# Nanobody design against a Thorarchaeota MoaD/ThiS family protein

The starting design is a 121-residue nanobody (VHH) that lies across several strands and adjoining loops of its target, a MoaD/ThiS family protein from Candidatus Thorarchaeota. Every structure and outcome here is computed, and none comes from a binding measurement.

Target: MRVTLLFRGPLAKKFKEGIIEVELDNNANLLDLLSIVIEREGNVRDVWSSPEMIDRDALILCNGIDIGLSRGLDTKMTEGDVIMVLPLIHGG

Starting nanobody: EVQLVESGGGVVQPGGSLRLSCAASGFTIEDDDLSWVRQAPGKGPEWVSWILVEGGRRFYADSVKGRFTISRDNSKNTLYLQMNSLRPEDTALYYCARDDDIALLFGGGYSSQGTLVTVSS

Numbering is sequential along each chain, with no antibody scheme. Binder W47, W50 and F59 together cover target T4, L6, V82 and M84, and W47 makes a backbone hydrogen bond with target G64. Binder I102 rests on target L86, and binder F106 on target L59 and L61.

Binder D33 and D99 both form salt bridges with target R8, while binder R57 pairs with target E21. Binder K65 hydrogen-bonds to the backbone of target G80, and binder D62 to target N63, close to the like charge of target D81.

## The target's leucine patch

A103→L scores level with the starting design, which stays the current lead. The alanine has no lasting contact, whereas the leucine reaches target L59, L86 and L88. The added hydrophobic contact brings no evident benefit by itself.

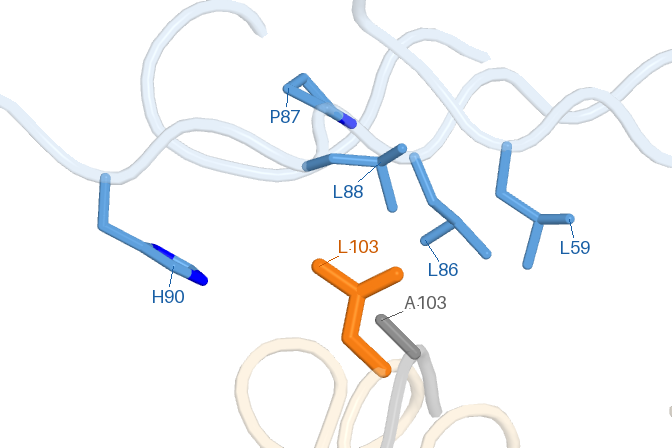
Binder A103→L near target L59, L86 and L88, with the old side chain gray, the new one orange and target residues blue. Only one of the repeated predictions is pictured each time, with dashes for its possible hydrogen bonds; only those that persist from model to model count as bonds in the text.

D100→Q with F106→T leaves predicted binding about the same, and neither is kept. Binder position 100 has no steady partner in either form. At 106, threonine holds on to target L59 but loses L61, so a smaller side chain appears tolerable, at least in this pairing.

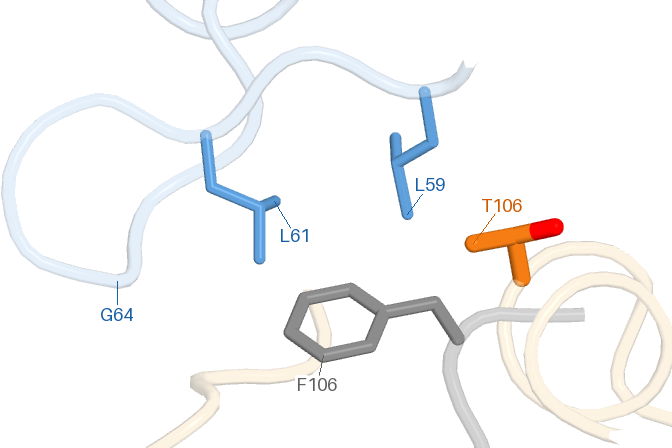
Binder F106→T beside target L59, L61 and G64.

R58→P with A103→L is more likely to bind, by the model, and becomes the current lead. Binder L103 lies against target L59, while neither residue at 58 engages the target. Elsewhere, binder E46 gains contact with target G64, binder F59 with target I19, and binder D99 with target L86. Since the leucine alone is neutral, the proline probably matters, alone or in combination, perhaps by restricting the backbone next to binder F59.

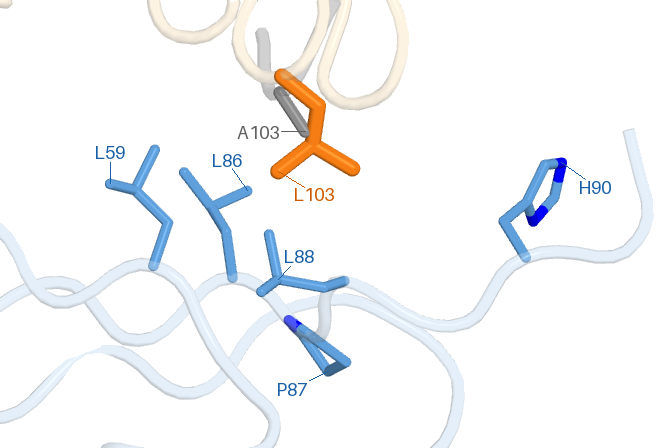
Binder A103→L among target L59, L86, P87 and L88.

F106→R scores below the current lead and is dropped. The phenylalanine sits against target L59, L61 and D66, but the arginine variant cannot be placed reliably. A charge may suit the two leucines poorly, even with an aspartate nearby.

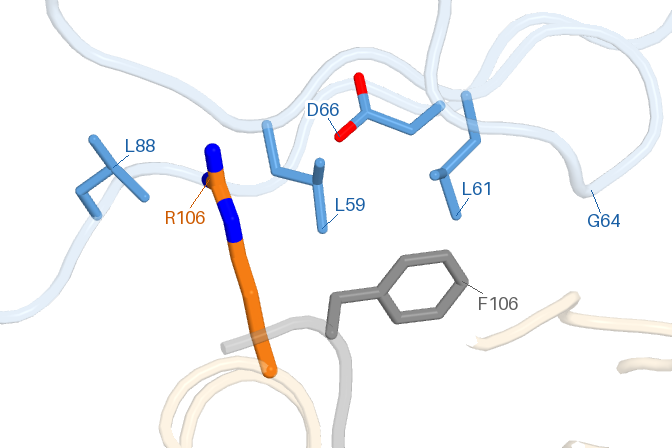
Binder F106→R with target L59, L61 and D66.

## The edge near target E17 and I19

E54→N makes no real difference to predicted binding and is not retained. The binder's glutamate sits near the like charge of target E17, and the asparagine has no regular partner. Removing a possible repulsion is not enough in this design.

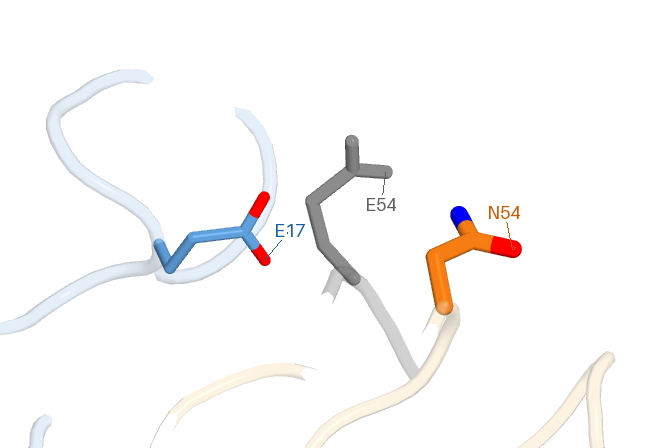
Binder E54→N next to target E17.

The G56→S variant is about as likely to bind as the current lead, by the model, and is set aside. Neither residue holds a contact with the target. Binder E46 slips away from target G64 at no apparent cost.

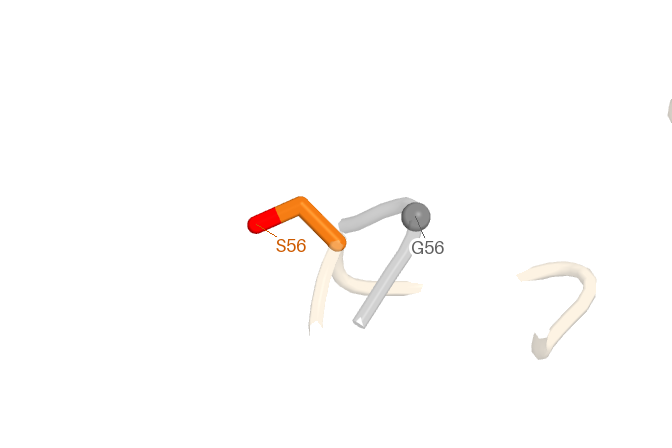
Binder G56→S, with no target residue close enough to show.

L52→I also scores on a par with the current lead, so leucine stays. It grazes target R8, E17 and I19, while isoleucine brushes only I19, and binder F106 loses target D66. Exchanging similar side chains at such a light contact plausibly changes little.

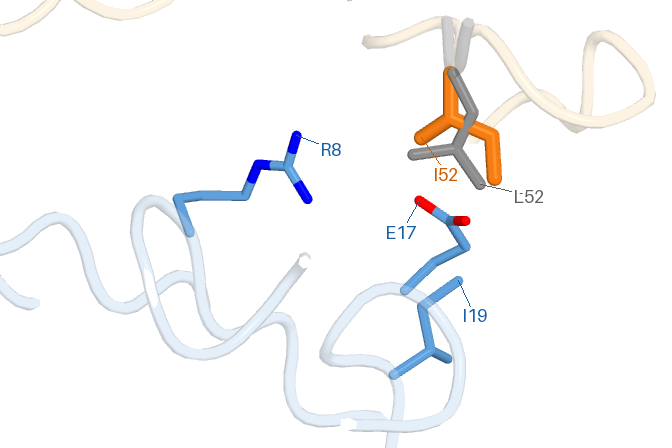
Binder L52→I near target R8, E17 and I19.

## The binder's loops, target R8 and the leucines

With D99→W, predicted binding is weaker, and the mutation is discarded. The aspartate forms a salt bridge with target R8 and touches L86. Tryptophan lies against target R8, G9 and L86 but cannot balance the arginine's charge. Binder E54 takes up a bridge to R8, while binder E46 and F106 lose target G64 and D66, respectively. Bulk seems a poor substitute for the original charge pair.

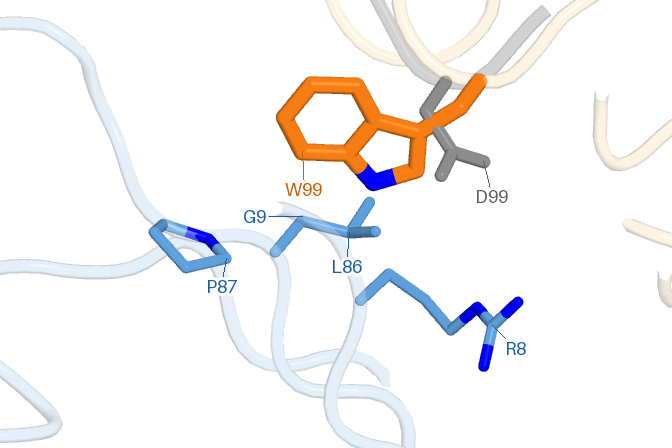
Binder D99→W with target R8, G9, L86 and P87.

The variant carrying E54→D and F106→M is expected to be a weaker binder, so the current lead stands. Beforehand, binder E54 is near target E17 and binder F106 touches target L59, L61 and D66. The variant's placement is too uncertain to read contacts from, and neither mutation can be singled out.

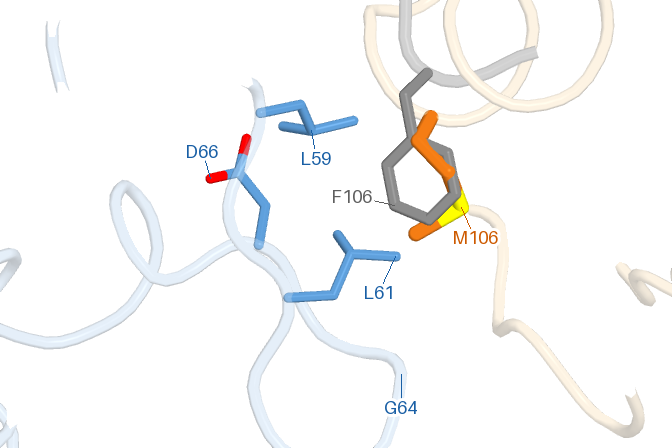
Binder F106→M beside target L59, L61 and D66.

I29→F scores above the current lead and replaces it. Neither side chain has a persistent target contact, although binder D99 now packs against target R8 as well as pairing with its charge. An indirect effect on loop shape is possible, but the contacts do not establish a cause.

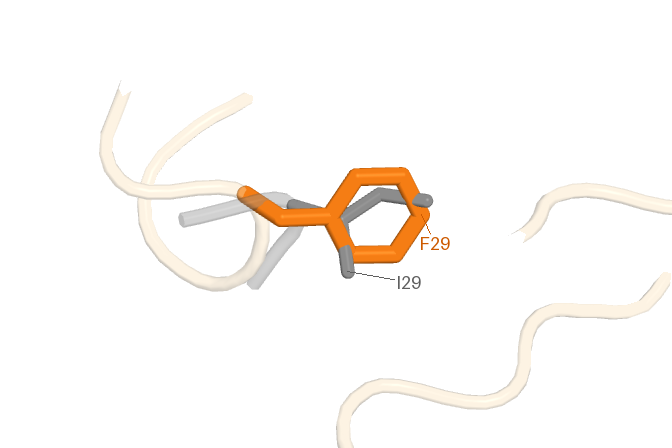
Binder I29→F, with no target residue within drawing range.

D100→N with I102→E is far less likely to bind, by the model, and is not carried forward. In the current lead, binder D100 only skims target H90, and binder I102 rests on target L86. The variant has no dependable binding position. Putting a carboxylate against a leucine is a plausible cause, though the mutation at 100 may contribute.

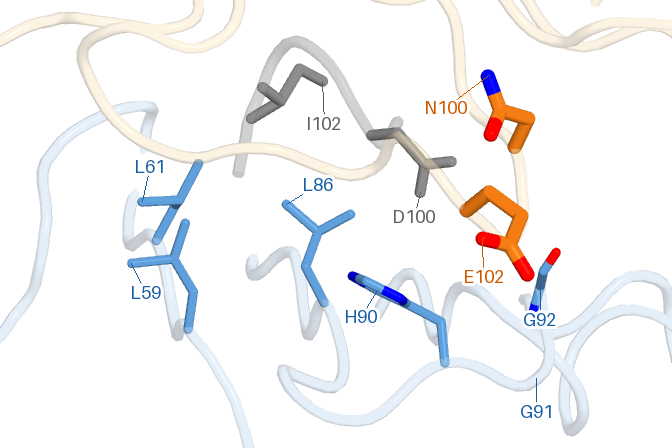
Binder I102→E and D100→N, laid onto the earlier design's pose, near target L59, L61, L86 and H90.

Predicted binding is much weaker with D99→V and F106→V, and both are dropped. Binder V99 touches target R8 and M84 but gives up the salt bridge and target L86. Binder V106 keeps none of the phenylalanine's contacts with target L59, L61 and D66.

The surroundings shift too: binder W47 leaves target V82 and M84, binder W50 trades target R8 for G64 and V82, and binder D100 hydrogen-bonds to the backbone of target G9. The lost charge pair and the lost packing could each play a part.

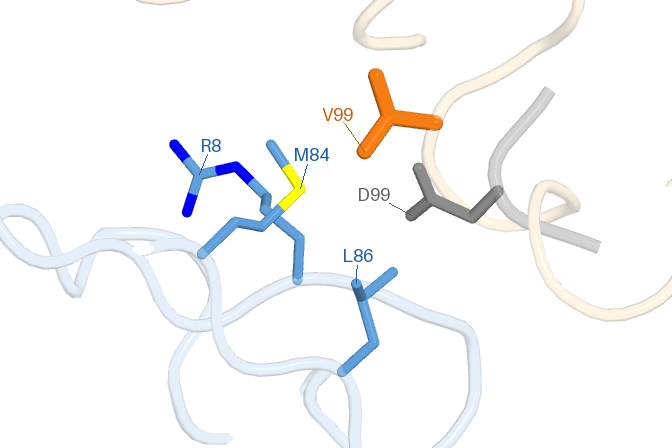
Binder D99→V among target R8, M84 and L86.

## The strand face and its borders

W50→S is expected to give a stronger binder, and this variant becomes the current lead. Tryptophan covers target L6, R8 and M84, whereas serine only just reaches M84. Binder W47, D99 and F106 also lose target L61, L86 and D66, respectively. These losses do not explain the gain, but the large ring may have been crowding the area around target R8.

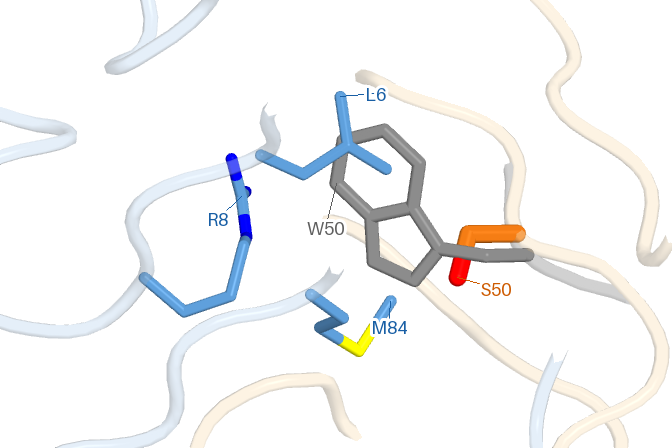
Binder W50→S facing target L6, R8 and M84.

E54→N with L103→V scores above the current lead, and both are carried forward. Asparagine keeps the glutamate's packing against target E17 and replaces a like-charge approach with a hydrogen bond. Valine merely brushes target L59, P87 and L88, where leucine pressed on L59, L86 and L88. The hydrogen bond is an appealing explanation, but E54→N alone made no such bond and was neutral in an earlier design, so the credit cannot be assigned to either mutation.

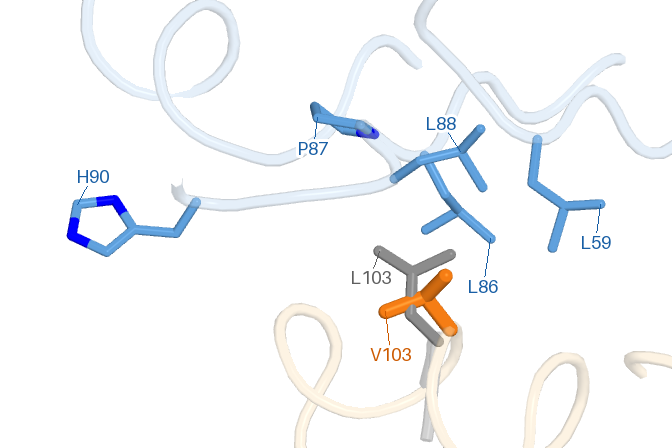
Binder L103→V near target L59, L86, P87 and L88.

S50→W makes the design less likely to bind, by the model, so serine stays. The restored ring again covers target L6, R8 and M84, and binder D99 regains packing on target R8 and L86, while binder N54 loses its packing on target E17. The comparison favors serine in both directions, which supports the idea that tryptophan fits awkwardly despite touching more of the target.

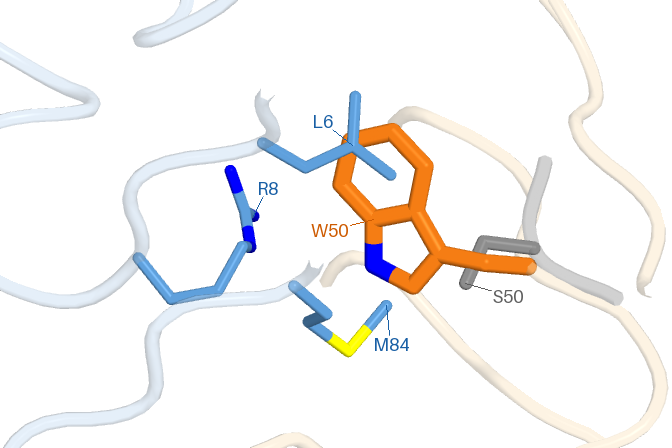
Binder S50→W with target L6, R8 and M84.

## Around target R8 and E17

Predicted binding is weaker with D33→E, which is not kept. The aspartate's salt bridge with target R8 disappears, and the longer glutamate ends up near the negative charge of target E17. Binder N54 also loses its hydrogen bond to E17. The position of the charge evidently matters as well as its sign.

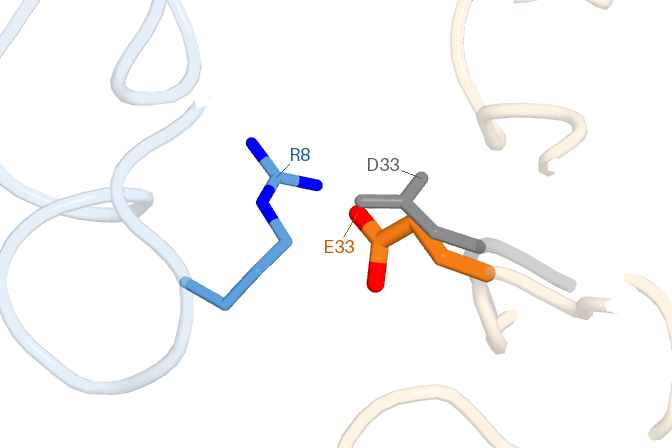
Binder D33→E beside target R8.

L52→W scores below the current lead and is set aside. Leucine now lies against target E17 and I19, while tryptophan keeps I19, leaves E17 and extends to target L6 and R8. As at binder position 50, a bulky ring may intrude on the arginine's surroundings.

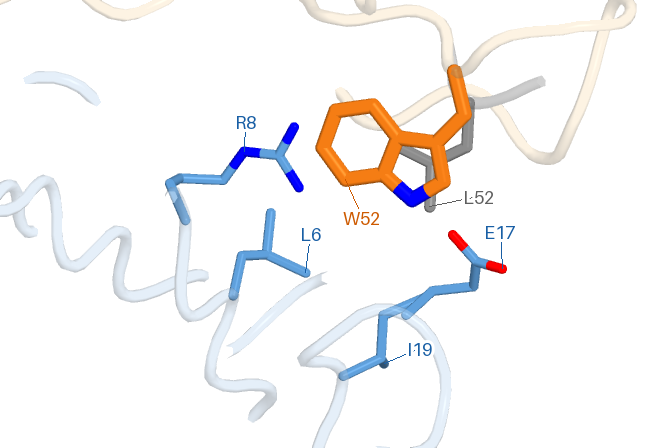
Binder L52→W among target L6, R8, E17 and I19.

The D33→Q variant is expected to be a much weaker binder, and the current lead is unchanged. Glutamine offers target R8 a hydrogen bond in place of the salt bridge, and binder N54 gains a backbone hydrogen bond with target E17. Together with the glutamate result, this suggests that the site needs both the charge and the short reach of aspartate.

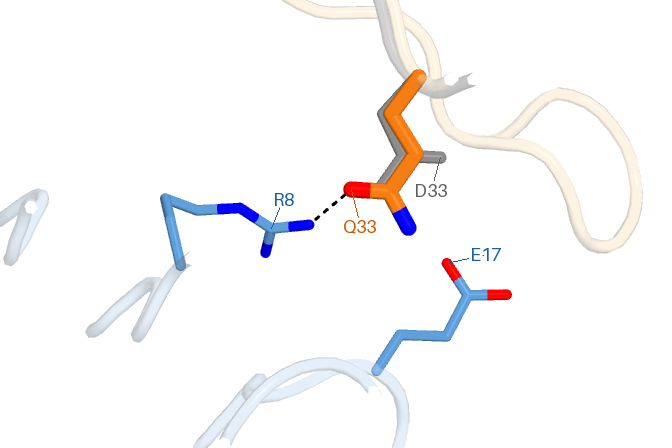
Binder D33→Q with target R8 and E17.

## The whole interface

The best design overall carries I29→F, W50→S, E54→N, R58→P and A103→V, the last by way of leucine. Its predicted binding is far stronger than that of the starting design, and its interface is modelled with moderate confidence.

Final nanobody: EVQLVESGGGVVQPGGSLRLSCAASGFTFEDDDLSWVRQAPGKGPEWVSSILVNGGRPFYADSVKGRFTISRDNSKNTLYLQMNSLRPEDTALYYCARDDDIVLLFGGGYSSQGTLVTVSS

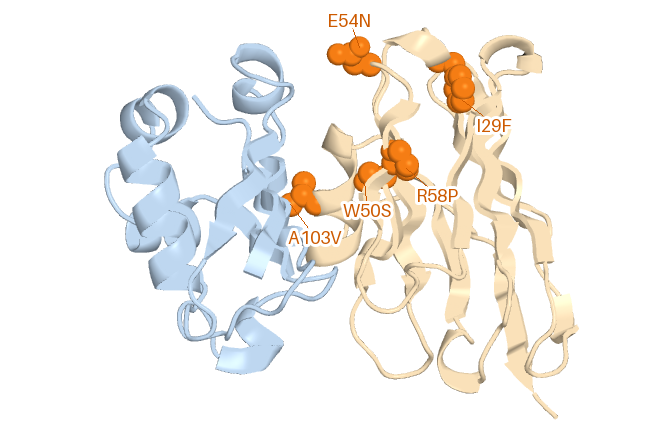
The final complex, with the target pale blue, the binder pale orange and side chains that differ from the start as orange spheres.

The predictions favor a binder that meets target R8 with aspartates at both 33 and 99. Nearby, they prefer a small serine at binder position 50 and a medium aliphatic side chain at 52. On the leucine patch, they favor keeping binder I102 on target L86 and binder F106 on target L59 and L61, although much of that evidence comes from paired mutations, and threonine at 106 is tolerated in one pair.

Binder N54, hydrogen-bonded to target E17, is favored together with V103. Binder F29 and P58 appear to help without steady target contact. Binder W47 on target G64, V82 and M84, binder F59 on target L6 and I19, and the bridge from binder R57 to target E21 also support the modelled interface, though no variant tests them.

The predictions argue against lengthening or neutralizing binder D33, replacing D99 with a hydrophobic residue, placing tryptophan at 50 or 52, and probably against pointing charged side chains at the target's leucines. On this target, they favor well-placed charge pairs with room around them over added bulk.